# A nanobody against an anti-anti-sigma factor

A glycine, the one amino acid without a side chain, sits in a helix at the heart of this site. The target is an anti-anti-sigma factor from a Gallionellaceae bacterium, and the binder is a 121-residue nanobody.

Target: MSAAFARMHRQNEMPFNLQETHMSIHTQLQDDKARITVSERFDSSLYQHFKRAYAPLLDKHAVRHIEVDVSQVDYLDSAALGMLVLLNESAKNANKSMSLISIPGPVANVLKIANVDKLFSINLPSGVKLNLRDQ

Starting binder: QVQLVESGGGLVQPGGSLRLSCAASGITSRIIIWGWYRQAPGKQRELVARSISSGYTSYADSVKGRFTISRDNDKSTVYLQMNSLKPEDTAVYYCNIFLFNDDTGEAYNSWGQGTQVTVSS

Folding the sequences together gives this model.
Amino acid sequence: MSAAFARMHRQNEMPFNLQETHMSIHTQLQDDKARITVSERFDSSLYQHFKRAYAPLLDKHAVRHIEVDVSQVDYLDSAALGMLVLLNESAKNANKSMSLISIPGPVANVLKIANVDKLFSINLPSGVKLNLRDQ
Amino acid sequence: QVQLVESGGGLVQPGGSLRLSCAASGITSRIIIWGWYRQAPGKQRELVARSISSGYTSYADSVKGRFTISRDNDKSTVYLQMNSLKPEDTAVYYCNIFLFNDDTGEAYNSWGQGTQVTVSS
Repeated sequence: MSAAFARMHRQNEMPFNLQETHMSIHTQLQDDKARITVSERFDSSLYQHFKRAYAPLLDKHAVRHIEVDVSQVDYLDSAALGMLVLLNESAKNANKSMSLISIPGPVANVLKIANVDKLFSINLPSGVKLNLRDQ
Repeated sequence: QVQLVESGGGLVQPGGSLRLSCAASGITSRIIIWGWYRQAPGKQRELVARSISSGYTSYADSVKGRFTISRDNDKSTVYLQMNSLKPEDTAVYYCNIFLFNDDTGEAYNSWGQGTQVTVSS
């Protein structure tokens, strides 16, 4: 009974694994902008969840701009950079723009060292602006 | 297994030109960035030129206007056209690719073995 019951309700409740995934990624839509907020670790283990978050946005014609907020990330590596480049290409191919939100600190330093500031438009809360080229 | 083979290096007089080629084989992941780096004796390896899969290119300030990076995606080959060469361009030039696996989300770099460019009278 409990195993079958748990299986029947897994889709309708916040299952433990899905809740942990949603707490690391949160998507908000407002007007023509979609914001994907990533928290904690942004590495290859997050890829499938990150892809599930952005893929529907690429198909929404009402979404013109995708904003990725990494201000709550405390670890970001080369896999995350690959994901961000891929999303930027996918957004450009869907005639959409992309930008990053970060804060000063170790993650922002990794983005600068990897020359991501020359790949994406990056908005910093402290007023420091880094821009990707639009089409 | 990914392999990068550089060619086109050599000895050239100041003001001359060279075209470097880098052919990639064994590619099973998406190439996100093609890069040319160089290392002169006693110096750290430095970025020279970069081509991103979106089409964006960037150059070190010391080579802007003289060097041009280009790609032939059908041949999985990147080129570096080097014009108006100077003695300070003397270095070993390395090809680099930044790869991303669309299935696993893993990223990694692969490096060529380098090709010597010498600019001397």

Every structure and outcome here is a computed view of the interface, not a laboratory measurement. Numbering runs sequentially along each chain, without an antibody scheme. Each trial makes one replacement in the parent, the best binder so far.

## CDR3 against the helices

Problem 1. Does p.Phe98Trp, in CDR3, weaken or strengthen predicted association with the target?

Solution. Neither, so the parent stays. Phenylalanine packs against target Ser78 and Gly82, while tryptophan keeps only Ser78. Binder Ser54 also loses a backbone hydrogen bond to target Glu89. These losses carry no evident cost.

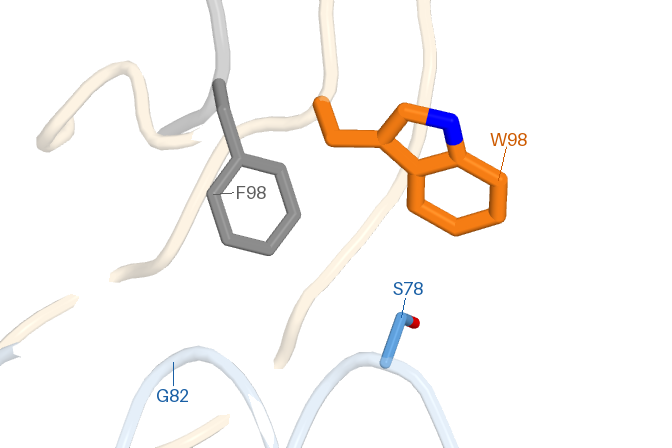
The p.Phe98Trp replacement near Ser78 and Gly82, with the old side chain gray, the new one orange and target residues blue. Dashes in these pictures mark polar contacts in a single prediction; some don't hold up in repeat predictions, and the text doesn't count them.

Problem 2. After p.Phe100Trp, is the binder predicted to attach better?

Solution. No, far less well. Phe100 nestles among target Tyr47, Gly82, Met83 and Leu86, whereas the variant has no reliable pose. The larger double ring probably overfills this hydrophobic patch.

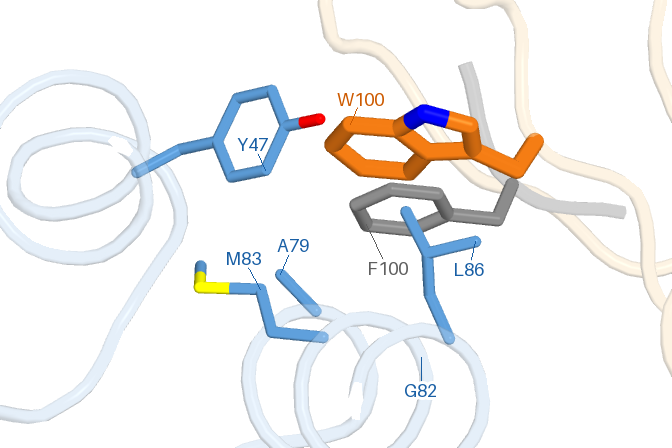
The p.Phe100Trp variant laid onto the parent's pose, with target Tyr47, Ala79, Gly82, Met83 and Leu86.

Problem 3. Does p.Asp103Asn raise, lower or preserve predicted binding?

Solution. It preserves it, and the parent stays. Both residues hydrogen-bond to target Gln48 through the backbone, which suggests that the negative charge is dispensable here.

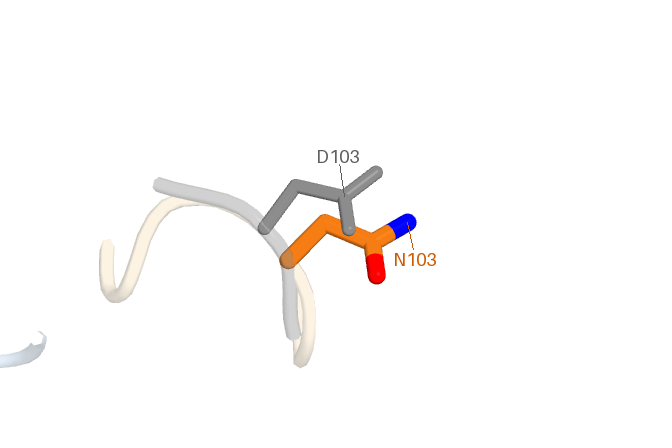
A close-up of p.Asp103Asn, with no target residue near enough to draw.

Problem 4. With p.Phe100Val as the only difference, would predicted binding remain the same?

Solution. No, it would fall sharply. The variant cannot be placed confidently. Valine is hydrophobic, but presumably too short to span target Tyr47, Gly82, Met83 and Leu86 as the phenyl ring does.

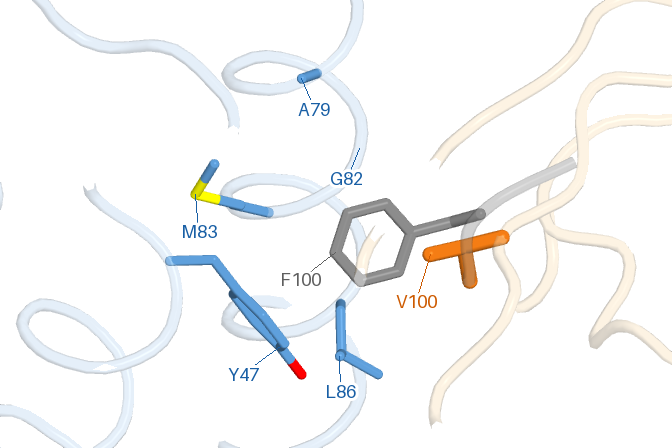
The p.Phe100Val variant laid onto the parent's pose, with target Tyr47, Ala79, Gly82, Met83 and Leu86.

## Along the CDR3 loop

Problem 5. How would p.Gly105Asp change the binder's modelled engagement with the target?

Solution. It weakens it. Gly105 only grazes target Ser44, Tyr47, Ala79 and Met83, and aspartate leaves the pose uncertain. There may be little room for a side chain, or the loop may need glycine's flexibility.

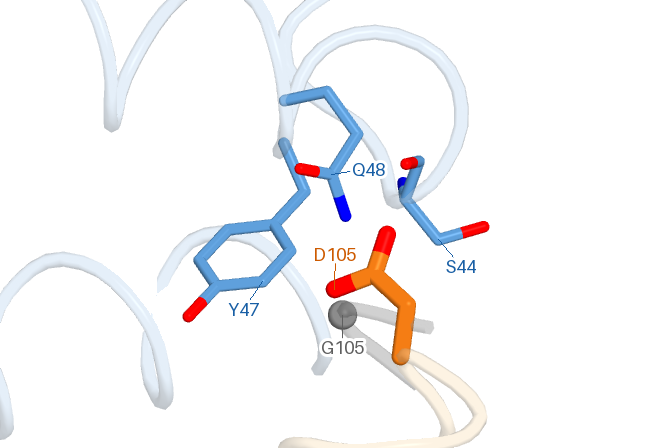
The p.Gly105Asp variant laid onto the parent's pose, beside target Ser44, Tyr47 and Gln48.

Problem 6. Does p.Asp102Ile weaken or strengthen the computed association?

Solution. It weakens it. Asp102 makes a backbone hydrogen bond to target Tyr47, but no dependable pose emerges with isoleucine. Since the contact uses the backbone, the aspartate side chain may help indirectly, by shaping the loop.

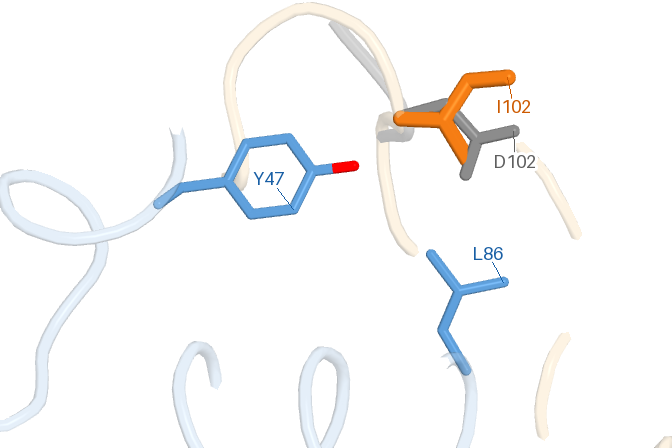
The p.Asp102Ile replacement near target Tyr47 and Leu86.

Problem 7. Is the binder expected to attach better after p.Gly105Leu?

Solution. No, much less well. Glycine's light touch on target Ser44, Tyr47, Ala79 and Met83 gives way to an unresolved pose. Both charged and hydrophobic replacements fare badly, suggesting that having no side chain is what matters.

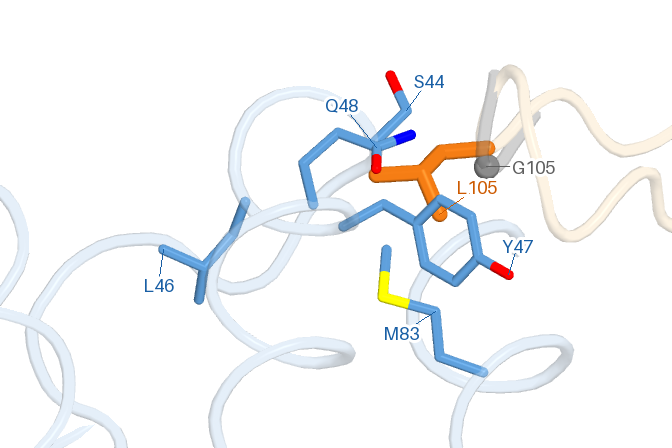
The p.Gly105Leu variant laid onto the parent's pose, with target Ser44, Leu46, Tyr47, Gln48 and Met83.

Problem 8. Is predicted binding raised, lowered or preserved by p.Phe100Ser?

Solution. It is greatly lowered. Small, polar serine offers little to the patch around target Met83 and Leu86, and no trustworthy pose remains. Taken with tryptophan and valine, this points to a need for phenylalanine's particular size and shape.

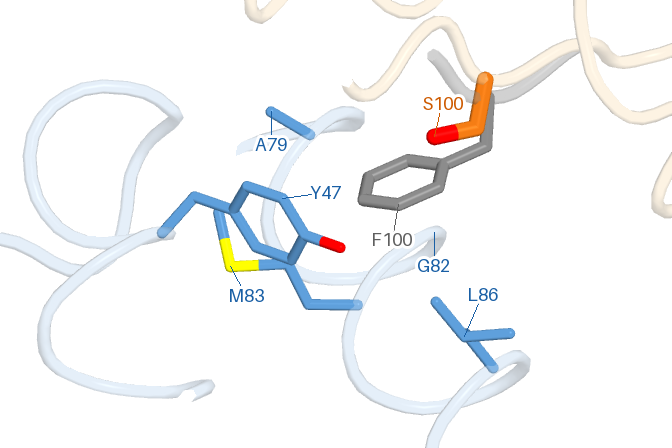
The p.Phe100Ser variant laid onto the parent's pose, with target Tyr47, Ala79, Gly82, Met83 and Leu86.

Problem 9. If only p.Ala107His separated variant from parent, would computed binding stay the same?

Solution. No, it would drop steeply. Alanine's methyl group rests against target Ser78, while the histidine variant finds no convincing placement. A ring is probably too bulky for so close an approach to the helix.

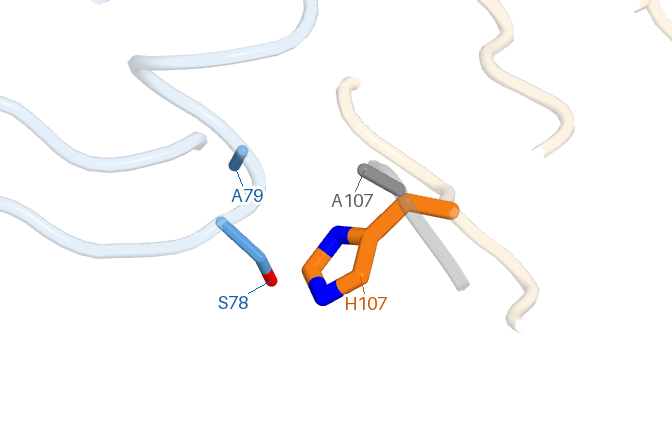
The p.Ala107His variant laid onto the parent's pose, beside target Ser78 and Ala79.

Problem 10. What does p.Asn101His do to predicted engagement?

Solution. It weakens it. Asn101 scarcely brushes target Tyr47, yet histidine leaves the pose in doubt. So faint a contact does not explain the loss.

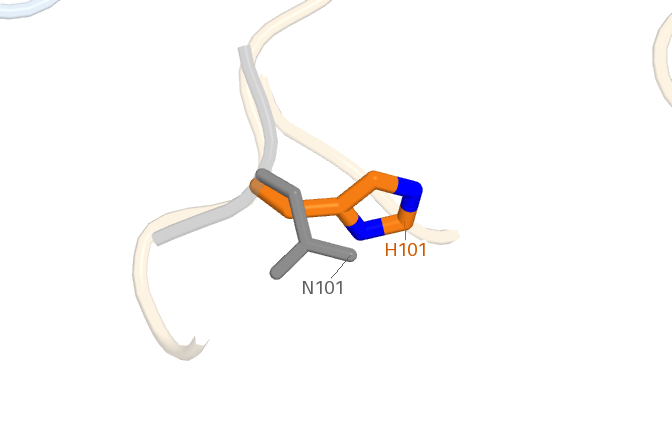
A close-up of p.Asn101His, with no target residue near enough to draw.

Problem 11. Does p.Asp102Asn strengthen or weaken the modelled association?

Solution. It weakens it. The parent's backbone hydrogen bond to target Tyr47 cannot be confirmed, because the variant's pose is unreliable. Asparagine keeps aspartate's shape but, like isoleucine, lacks its charge, so the carboxylate itself may matter.

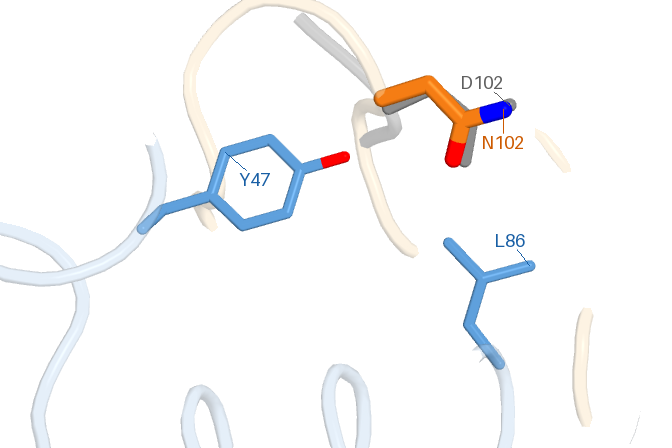
The p.Asp102Asn replacement near target Tyr47 and Leu86.

## CDR3 near the target's serines

Problem 12. Following p.Phe98Leu, is the binder predicted to attach better than before?

Solution. Yes, far better, and this variant becomes the parent. Like tryptophan, leucine keeps target Ser78 but loses Gly82, and binder Ser54 loses its backbone hydrogen bond to target Glu89.

The gains lie in CDR2. Binder Ile52 packs against target Asn115, binder Ser58 hydrogen-bonds to that same asparagine, and binder Tyr56 hydrogen-bonds to the backbone of target Lys118. A smaller side chain at 98 may let the nanobody settle more closely there.

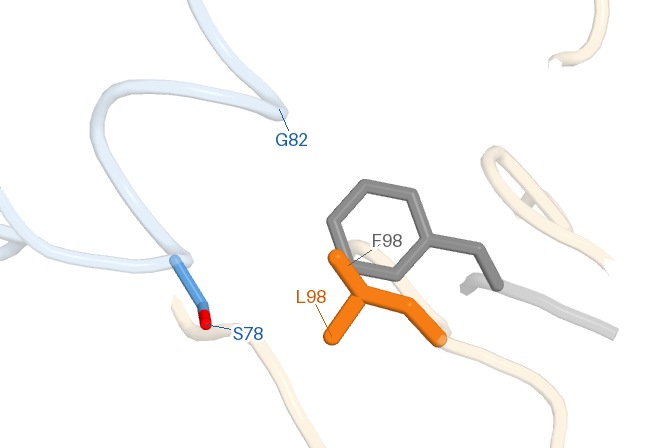
The p.Phe98Leu replacement near target Ser78 and Gly82.

Problem 13. Does p.Glu106Arg raise, lower or preserve expected binding?

Solution. It raises it, and the replacement is carried forward. Either residue only skims target Ser44, so local contacts do not explain the benefit of reversing the charge.

Elsewhere, binder Ile32, Tyr56 and Asp102 gain packing against target Gly82, Asn115 and Leu86, respectively. Binder Ser53 loses its hydrogen bond to target Glu89, and Tyr56 gives up its hydrogen bond to target Lys118 and its packing on target Leu119.

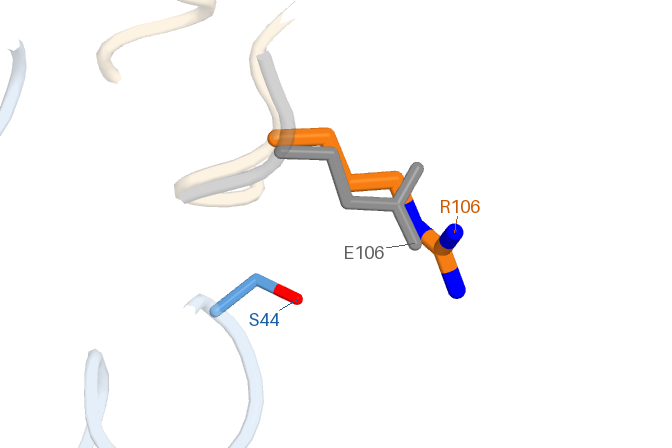
The p.Glu106Arg replacement near target Ser44.

## The CDR2 side

Problem 14. Were p.Tyr56Ser the only difference from the parent, would predicted binding remain the same?

Solution. No, it would increase, making this the new parent. Tyrosine packs against target Asn115 and Lys118, whereas serine has no lasting contact, and the pose shifts.

Binder Ile33 now packs against target Leu81 and Val85, and framework Leu47 of the binder meets target Asn115. Binder Arg50 loses a hydrogen bond to the backbone of target Ile113, while binder Ile52 and Leu98 leave target Asn115 and Ser78, respectively. Removing the ring seems to permit a better hydrophobic fit overall.

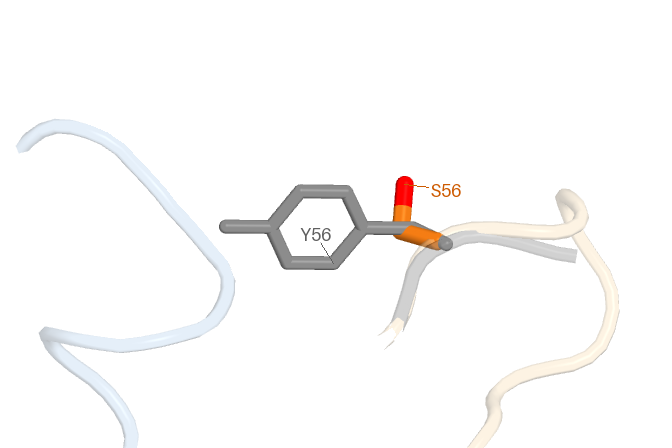
The p.Tyr56Ser replacement, with the old binder laid onto the new pose and no target residue near enough to draw.

Problem 15. How would p.Ser54Arg alter computed engagement?

Solution. It weakens it greatly, so the parent stays. Serine hydrogen-bonds to target Asn88, packs against Asn88 and Glu89, and makes a backbone hydrogen bond to Lys92. Arginine keeps the Glu89 packing and adds a salt bridge there, but loses both hydrogen bonds and brings positive charge near Lys92.

Binder Ile33 also loses target Leu81 and Val85, and binder Arg50 loses target Leu119. One salt bridge apparently cannot repay the repulsion and lost contacts.

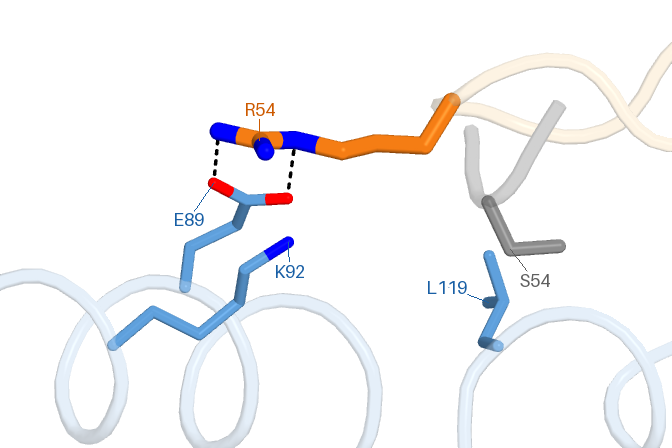
The p.Ser54Arg replacement near target Glu89, Lys92 and Leu119, with the old binder laid onto the new pose.

## CDR3 beside the target's tyrosine

Problem 16. Does p.Asn101Met weaken or strengthen predicted association?

Solution. It weakens it severely and is not kept. Asparagine lightly touches target Tyr47, and methionine makes no consistent contact. As with histidine, the contacts explain little, though asparagine may support the loop's shape.

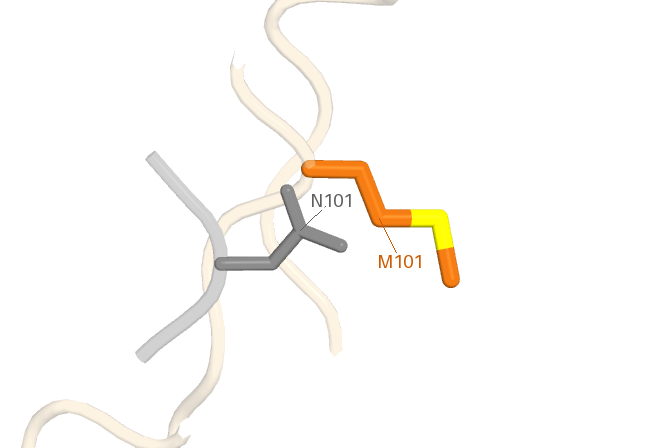
A close-up of p.Asn101Met, with no target residue near enough to draw.

## The whole interface

The best design combines p.Phe98Leu, p.Glu106Arg and p.Tyr56Ser. It is predicted to bind far better than the starting nanobody, with a confidently modelled interface.

Final binder: QVQLVESGGGLVQPGGSLRLSCAASGITSRIIIWGWYRQAPGKQRELVARSISSGSTSYADSVKGRFTISRDNDKSTVYLQMNSLKPEDTAVYYCNILLFNDDTGRAYNSWGQGTQVTVSS

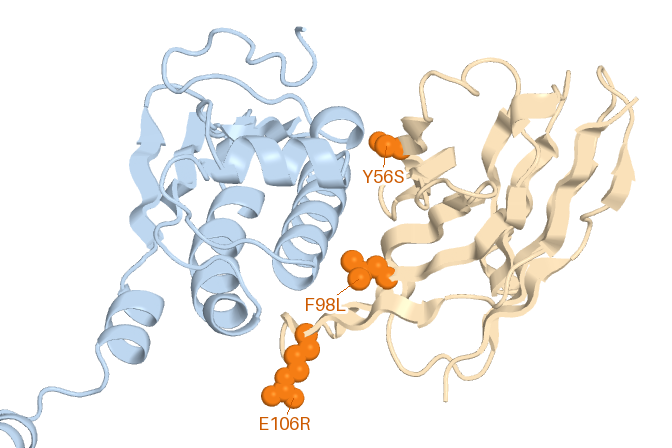
The final complex, with the target pale blue, the binder pale orange and the replaced side chains as orange spheres.

The predictions favor a hydrophobic center. Binder Phe100 covers target Tyr47, Gly82, Met83 and Leu86, while binder Ile32, Ile33 and Ile52 converge on target Val85.

Polar contacts surround it. Binder Asp102 and Asp103 make backbone hydrogen bonds to target Tyr47 and Gln48, and binder Ser54 meets target Asn88 and Lys92. Binder Arg30 and Asp61 form salt bridges with target Glu89 and Lys118, respectively, though neither was varied.

In the binder, the predictions favor small residues at 54, 56, 105 and 107, leucine over an aromatic ring at 98, asparagine at 101, aspartate at 102, and arginine over glutamate at 106. They argue against resizing Phe100, adding bulk at Gly105 or Ala107, and placing a long, positive side chain beside target Lys92.